The target is an HTH-like domain-containing protein from Thalassospira marina. Its site is a mostly helical surface with an adjoining loop, and the binder is an antibody Fv.

Target sequence: MNERDLVNVLNEMYEGAASGEAAVMVHLFGIKYANQIKAADTSPSRLAKLSNVPDSYGVEINKGVNLSKFVSVK

Starting design: VH: EVQLQQSGAELVKPGASVKLSCTASGFTLQVFYTHWVKQRPEQGLEWIGRIFTPFGMIKYDPKFQGKATITADTSSNTAYLQLSSLTSEDTAVYYCARNSLIAYWGQGTTLTVSS VL: DIVLTQSQKFMSTSVGDRVSVTCKASQNIGNYLAWYQQKPGQSPKALIYSATNRYSGVPDRFTGSGSGTDFTLTISNVQSEDLAEYFCQQSYNTIYTFGGGTKLEIK

This is the structural model for those sequences.
Amino acid sequence: MNERDLVNVLNEMYEGAASGEAAVMVHLFGIKYANQIKAADTSPSRLAKLSNVPDSYGVEINKGVNLSKFVSVK
Amino acid sequence: EVQLQQSGAELVKPGASVKLSCTASGFTLQVFYTHWVKQRPEQGLEWIGRIFTPFGMIKYDPKFQGKATITADTSSNTAYLQLSSLTSEDTAVYYCARNSLIAYWGQGTTLTVSS
Amino acid sequence: DIVLTQSQKFMSTSVGDRVSVTCKASQNIGNYLAWYQQKPGQSPKALIYSATNRYSGVPDRFTGSGSGTDFTLTISNVQSEDLAEYFCQQSYNTIYTFGGGTKLEIK
Repeated sequence: MNERDLVNVLNEMYEGAASGEAAVMVHLFGIKYANQIKAADTSPSRLAKLSNVPDSYGVEINKGVNLSKFVSVK
Repeated sequence: EVQLQQSGAELVKPGASVKLSCTASGFTLQVFYTHWVKQRPEQGLEWIGRIFTPFGMIKYDPKFQGKATITADTSSNTAYLQLSSLTSEDTAVYYCARNSLIAYWGQGTTLTVSS
Repeated sequence: DIVLTQSQKFMSTSVGDRVSVTCKASQNIGNYLAWYQQKPGQSPKALIYSATNRYSGVPDRFTGSGSGTDFTLTISNVQSEDLAEYFCQQSYNTIYTFGGGTKLEIK
């Protein structure tokens, strides 16, 4: 997956979230794609800037990336 | 160029099943939601459900639970809608569409259920 | 279920006029409302997302407004090619619904 694919998935998960679940879906993105983010030579901060999510959601993506060490998406 | 190409018209008998297809070009199904929508004359548009393959997330409108089965084959970049136990109420045009916000639509497939 | 009501099933107007299509939600849906145009014999085409934002390539004579429960699609300077049915659609929860549609005729 390249950076563009990651931005598209992030936008889809953010925009497809039910009201009140946007941060949860962005955390799930970080959990699922932690390895792909590293492999694509990008970052949570850069993905947030390139996407439709608020720039501050770079922090929320990074929380998901850190959680990936301990959890996986069922 | 983003395109959703749907399978051709179907004429089937009541009680049968049918599987409609939607092939994506210009993008991969792995990065976007795919939706299915039913349209009958004078009934308007009815959302059937959506699939997001990375998470195996499939959601149906409850009234299509047990009637519709949404699947996808990422290797062929194709989504499917299977309709079971067909009745005359299933006669409709079926659309596939892309994006969480339903931005791009296929051309539609006409299904006719007739004795 | 979130019900979207388009109270006017048919509207008639003339080229150059201004017309407004309304959509009322059965509950507060914030700005989670989209508008679609379907010309005779064609697939639906997306016009507006998030109540007010035009998709790329949509003429600026199409304007979305409203939030909460009451939403409006306004078409200014109506053109003959605007002959279509217009649908609202909500994405507030994961089960999407459409309005019943409003058929716009051009005299």

H: and L: mark the binder's heavy and light chains, each numbered sequentially; unprefixed residues belong to the target. All structures and binding outcomes here are computational estimates, and none has been measured. Each mutant is made from the best design so far, called the template.

H:Phe32 rests against Asn8 and Glu12, H:Ser100 hydrogen-bonds to Glu12 and touches Glu15, and L:Tyr96 grazes Gly16. Is combining H:p.Phe32Gly, H:p.Ser100Thr and L:p.Tyr96Asn deleterious to predicted binding? Yes, severely. The threonine adds hydrogen bonds, but glycine scarcely reaches Glu12, and neighbouring H:Val31 loses Asp5 and Asn8. Removing the H:Phe32 ring may loosen CDR-H1.

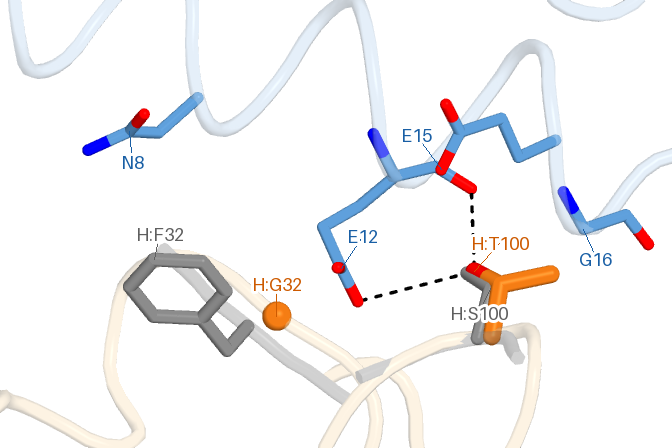
H:p.Ser100Thr and H:p.Phe32Gly, old side chains gray and new ones orange, with target Asn8, Glu12, Glu15 and Gly16 in blue. Here and below, any dashes link polar atoms that lie close in one sampled model; the text goes by what most predictions agree on, which may be fewer bonds.

H:Phe52 lies on Glu12 and Met13, and H:Leu101 on Glu15. Do H:p.Phe52Arg and H:p.Leu101Tyr undermine what the template does well? Yes, predicted binding falls sharply. The mutant cannot be placed reliably, so contacts offer no explanation.

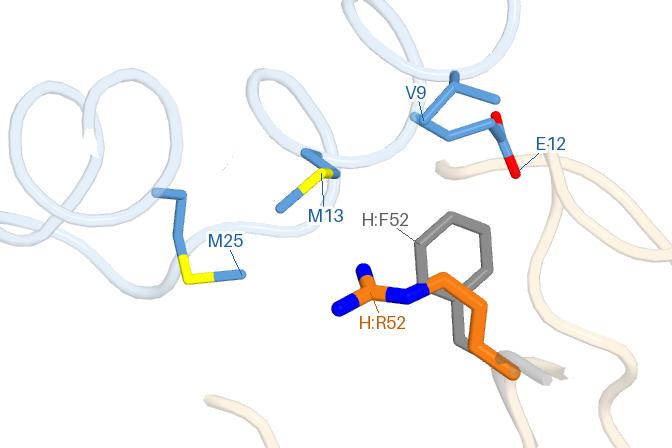
H:p.Phe52Arg, overlaid on the template's pose, near Val9, Glu12, Met13 and Met25.

H:p.Phe52Trp, H:p.Ser100Gly and H:p.Leu101Glu replace residues covering Glu12, Met13 and Glu15. Which is expected to bind more tightly, mutant or template? The template, by far. The mutant's position is uncertain, though repulsion between its new glutamate and Glu15 could contribute.

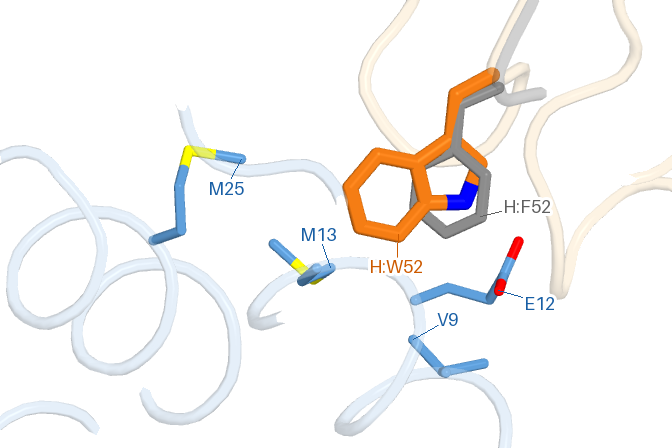
H:p.Phe52Trp, overlaid on the template's pose, near Val9, Glu12, Met13 and Met25.

H:Phe55 nestles among Met13, Leu28, Lys32, Tyr33 and Val73, H:Asn99 hydrogen-bonds to Glu12, and H:Leu101 touches Glu15. How do H:p.Phe55Gln, H:p.Asn99Arg and H:p.Leu101Arg look for binding? Poor; computed binding deteriorates greatly. The arginines form salt bridges to Glu12 and Glu15, respectively. Glutamine hydrogen-bonds to Tyr33 but abandons Met13, Leu28 and Val73, and that lost hydrophobic packing may outweigh the charge pairing.

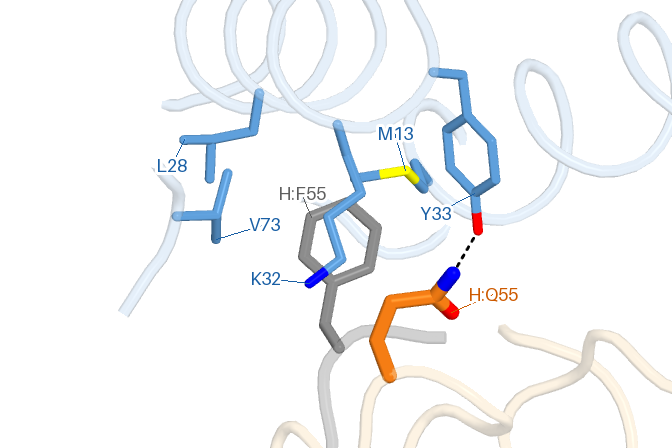
H:p.Phe55Gln among Met13, Leu28, Lys32, Tyr33 and Val73.

H:Phe32 and H:Phe52 span Asn8, Glu12 and Met13, while L:Tyr92 shares a backbone hydrogen bond with Ser19. Are H:p.Phe32Tyr, H:p.Phe52Tyr and L:p.Tyr92Val deleterious? No, together they are predicted to be neutral, and the template stays. H:Tyr32 gains a hydrogen bond to Asn8, whereas L:Val92 lets go of Ser19 and H:Asn99 loses its bond to Glu12. Gains and losses may cancel.

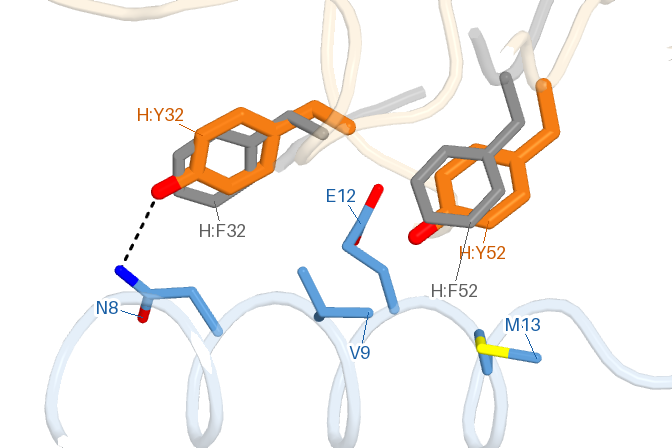
H:p.Phe52Tyr and H:p.Phe32Tyr beside Asn8, Val9, Glu12 and Met13.

Does H:p.Phe32Leu alone, replacing the ring against Asn8 and Glu12, undermine the template? Yes, modelled binding is much weaker. Leucine touches Val9 and Glu12 but misses Asn8, and H:Val31 comes away from Asp5, Asn8 and Val9. A flat aromatic ring seems to seat this loop in a way that a branched hydrophobic side chain cannot.

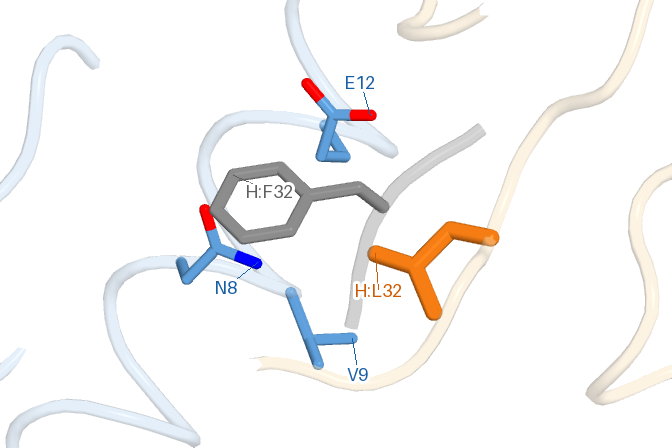
H:p.Phe32Leu beside Asn8, Val9 and Glu12.

H:p.Ser100Arg and H:p.Leu101Ala alter CDR-H3 where it holds Glu12 and Glu15. Which should bind more tightly, mutant or template? Predictions strongly favor the template. Arginine reaches the Glu15 backbone but forfeits serine's bonds to Glu12, and alanine hardly meets Glu15. Either loss could matter.

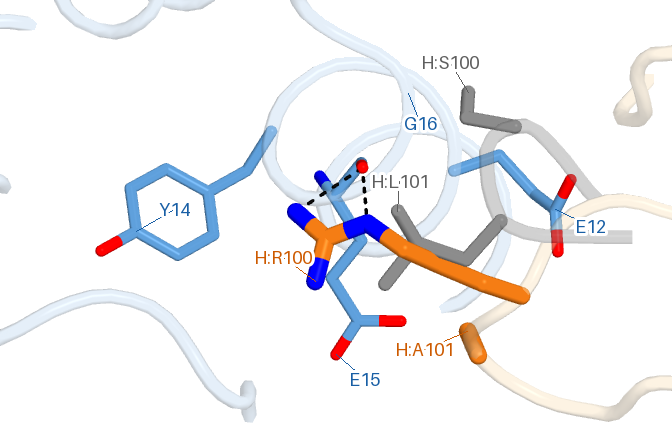
H:p.Ser100Arg and H:p.Leu101Ala near Glu12 and Glu15, with the template overlaid on the mutant's pose.

H:Phe32 contacts Asn8 and Glu12, the H:Pro54 backbone bonds to Lys32, and H:Ser100 bonds to Glu12. How do H:p.Phe32Tyr, H:p.Pro54Ala and H:p.Ser100Ala look? Promising: predicted binding improves, and this becomes the template. Tyrosine keeps the ring's packing and hydrogen-bonds to Asn8, while the H:Ala54 backbone bonds to Tyr33. H:Ala100 retains its backbone bond to Glu12 and also packs against it. The fit may be closer, though no mutation can take sole credit.

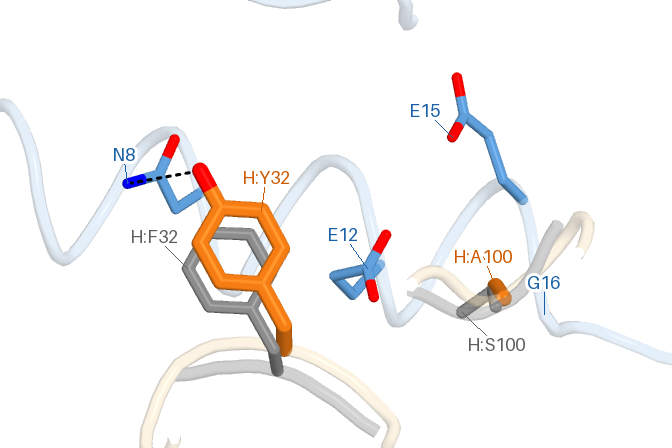
H:p.Ser100Ala and H:p.Phe32Tyr with Asn8, Glu12, Glu15 and Gly16.

H:Leu101 leans on Glu15. Is H:p.Leu101Arg deleterious to binding? No; it is predicted to be advantageous and is carried forward. Arginine preserves the packing and adds a salt bridge to Glu15, probably a better match for an acidic neighbour. Its earlier poor showing therefore likely reflects the accompanying mutations.

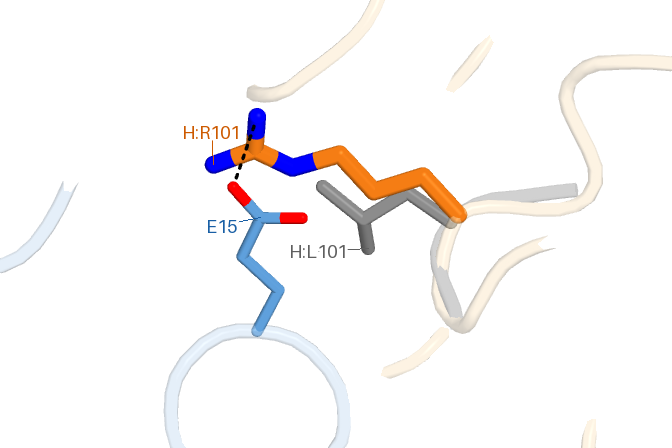
H:p.Leu101Arg next to Glu15.

H:Phe52 now covers Val9, Glu12 and Met13, and L:Tyr96 skims Gly16. Do H:p.Phe52Met and L:p.Tyr96Val undermine the template? No, the mutant keeps pace in predicted binding, but is not adopted. Methionine holds Val9 and Glu12 without Met13, and valine makes no lasting contact. Neither ring appears essential.

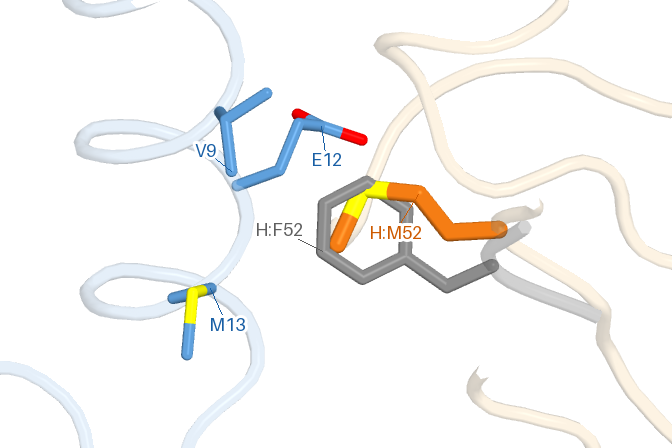
H:p.Phe52Met against Val9, Glu12 and Met13.

H:Phe55 occupies the patch around Met13 and Leu28, and H:Asn99 bonds to Glu12. Which is modelled to bind more tightly, the template or a mutant with H:p.Phe55Met and H:p.Asn99Gly? The mutant, which becomes the template. Methionine trades Val73 for Val9 and keeps the rest of the patch. Glycine gives up the Glu12 bond, while H:Ala100 regains packing there. A flexible methionine or a roomier CDR-H3 could be responsible.

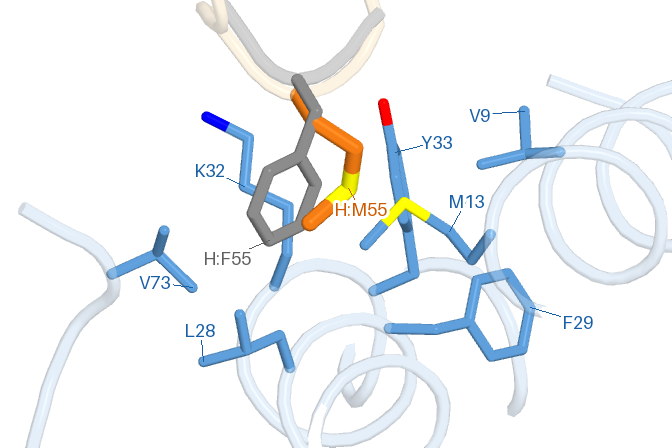
H:p.Phe55Met amid Val9, Met13, Leu28, Lys32, Tyr33 and Val73.

H:Tyr32, H:Tyr33 and H:Ala100 all press on Glu12. How do H:p.Tyr32His, H:p.Tyr33Asn and H:p.Ala100Tyr look for binding? Poor; the predicted decline is large. Histidine and asparagine hydrogen-bond to Glu12, and the new tyrosine extends to Gly16, but H:Arg101 loses its packing on Glu15. Polar bonds may not replace the larger rings, or H:Tyr100 may crowd its neighbour.

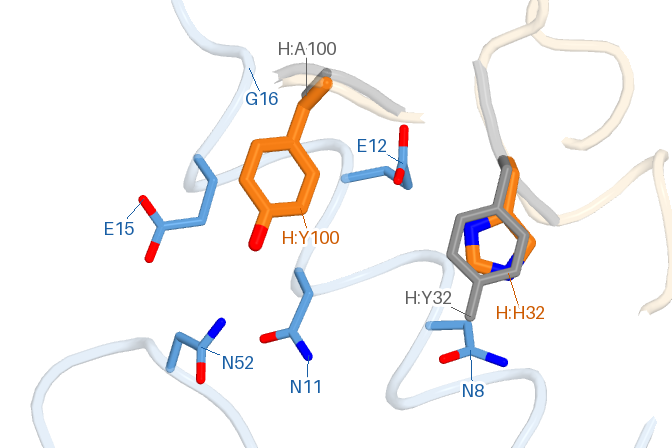
H:p.Ala100Tyr and H:p.Tyr32His near Asn8, Glu12, Glu15 and Gly16.

L:Tyr32 sits against Ser19, and L:Tyr96 brushes Gly16. Do L:p.Tyr32Arg and L:p.Tyr96Phe undermine the template? No, computed binding stays level, and the template is retained. Arginine keeps Ser19 and bonds to the Ala17 backbone, while phenylalanine finds no stable partner. An extra bond on this loop seems to add little.

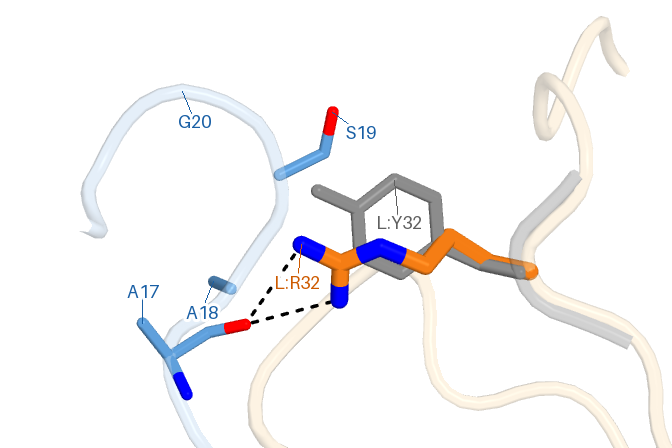
L:p.Tyr32Arg alongside Ala17, Ala18, Ser19 and Gly20.

H:Ala54 contacts Val9 and Tyr33, H:Ala100 meets Glu12 and Glu15, and L:Tyr32 touches Ser19. Are H:p.Ala54Ser, H:p.Ala100Tyr and L:p.Tyr32Leu deleterious to predicted binding? Yes, strongly. Serine loses Val9 and leucine loses Ser19. Tyrosine bonds to Asn52, but H:Arg101 again stops packing against Glu15, which suggests crowding as one cause.

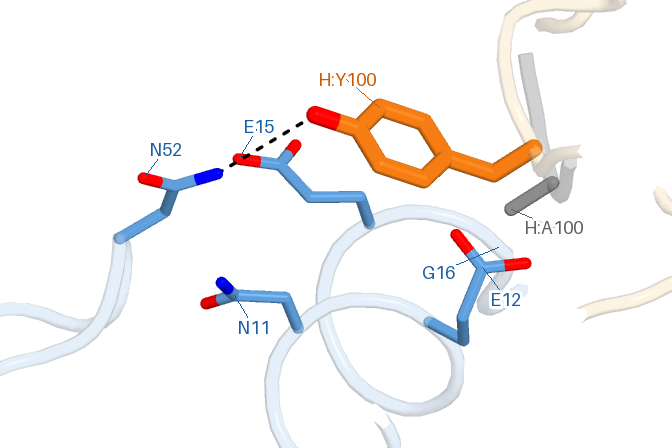
H:p.Ala100Tyr with Glu12, Glu15 and Asn52.

H:Gln30 only just reaches Met1, while H:Val31 lies across Asp5, Asn8 and Val9. After H:p.Gln30Leu and H:p.Val31Thr, is the mutant or the template expected to bind more tightly? Neither; they look equivalent, so the template stands. Leucine remains peripheral, and threonine keeps Asp5 and Val9, probably because its shape resembles valine's.

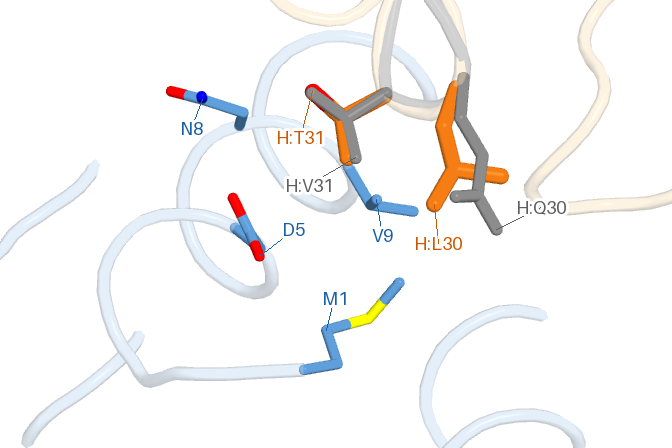
H:p.Val31Thr and H:p.Gln30Leu near Met1, Asp5, Asn8 and Val9.

H:Tyr32 rests on Asn8 and Glu12, while L:Asn93 and L:Tyr96 graze Ala18 and Gly16. How do H:p.Tyr32Asn, L:p.Asn93Leu and L:p.Tyr96Leu look? Poor; predicted binding deteriorates. The light-chain contacts were marginal already, but H:Asn32 loses Asn8 and scarcely meets Glu12, making the missing heavy-chain ring the likeliest cause.

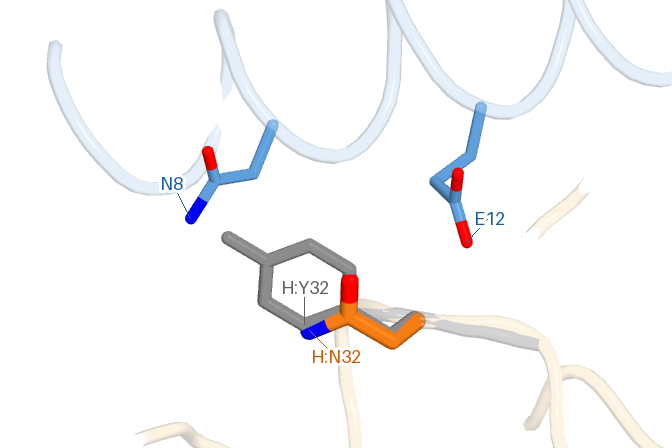
H:p.Tyr32Asn beside Asn8 and Glu12.

The best design overall carries H:p.Phe32Tyr, H:p.Pro54Ala, H:p.Phe55Met, H:p.Asn99Gly, H:p.Ser100Ala and H:p.Leu101Arg. It is predicted to bind far better than the starting design, with a confidently modelled interface.

Final design: VH: EVQLQQSGAELVKPGASVKLSCTASGFTLQVYYTHWVKQRPEQGLEWIGRIFTAMGMIKYDPKFQGKATITADTSSNTAYLQLSSLTSEDTAVYYCARGARIAYWGQGTTLTVSS VL: DIVLTQSQKFMSTSVGDRVSVTCKASQNIGNYLAWYQQKPGQSPKALIYSATNRYSGVPDRFTGSGSGTDFTLTISNVQSEDLAEYFCQQSYNTIYTFGGGTKLEIK

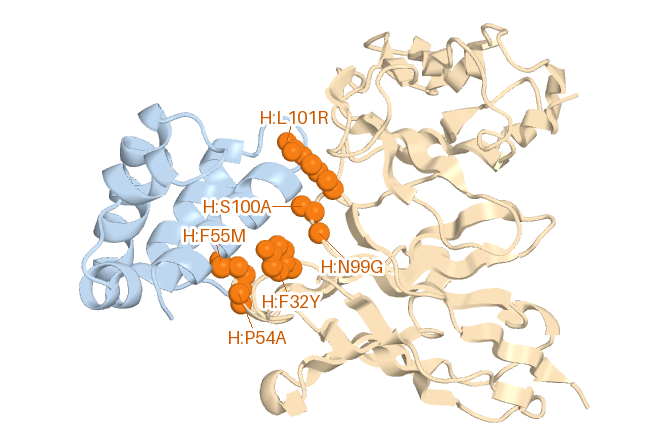
The final complex, target pale blue and binder pale orange, with side chains that differ from the start as orange spheres.

The predictions favor a heavy chain that surrounds Glu12, using backbone hydrogen bonds from H:Tyr33 and a small H:Ala100, with a large aromatic ring at H:32 and an arginine at H:101 to pair with Glu15. In CDR-H2 they favor hydrophobic side chains, with H:Phe52, H:Ala54, H:Met55 and H:Met57 covering Val9, Met13, Met25 and Leu28. The light chain's contacts around Ser19 appear more forgiving.

They disfavor small or aliphatic residues at H:32. Bulky residues at H:100, glutamine at H:55, and arginine or tryptophan at H:52 also look best avoided, although each appears only alongside other mutations. Throughout, new hydrogen bonds and salt bridges seem to help predicted binding only when the surrounding packing largely survives.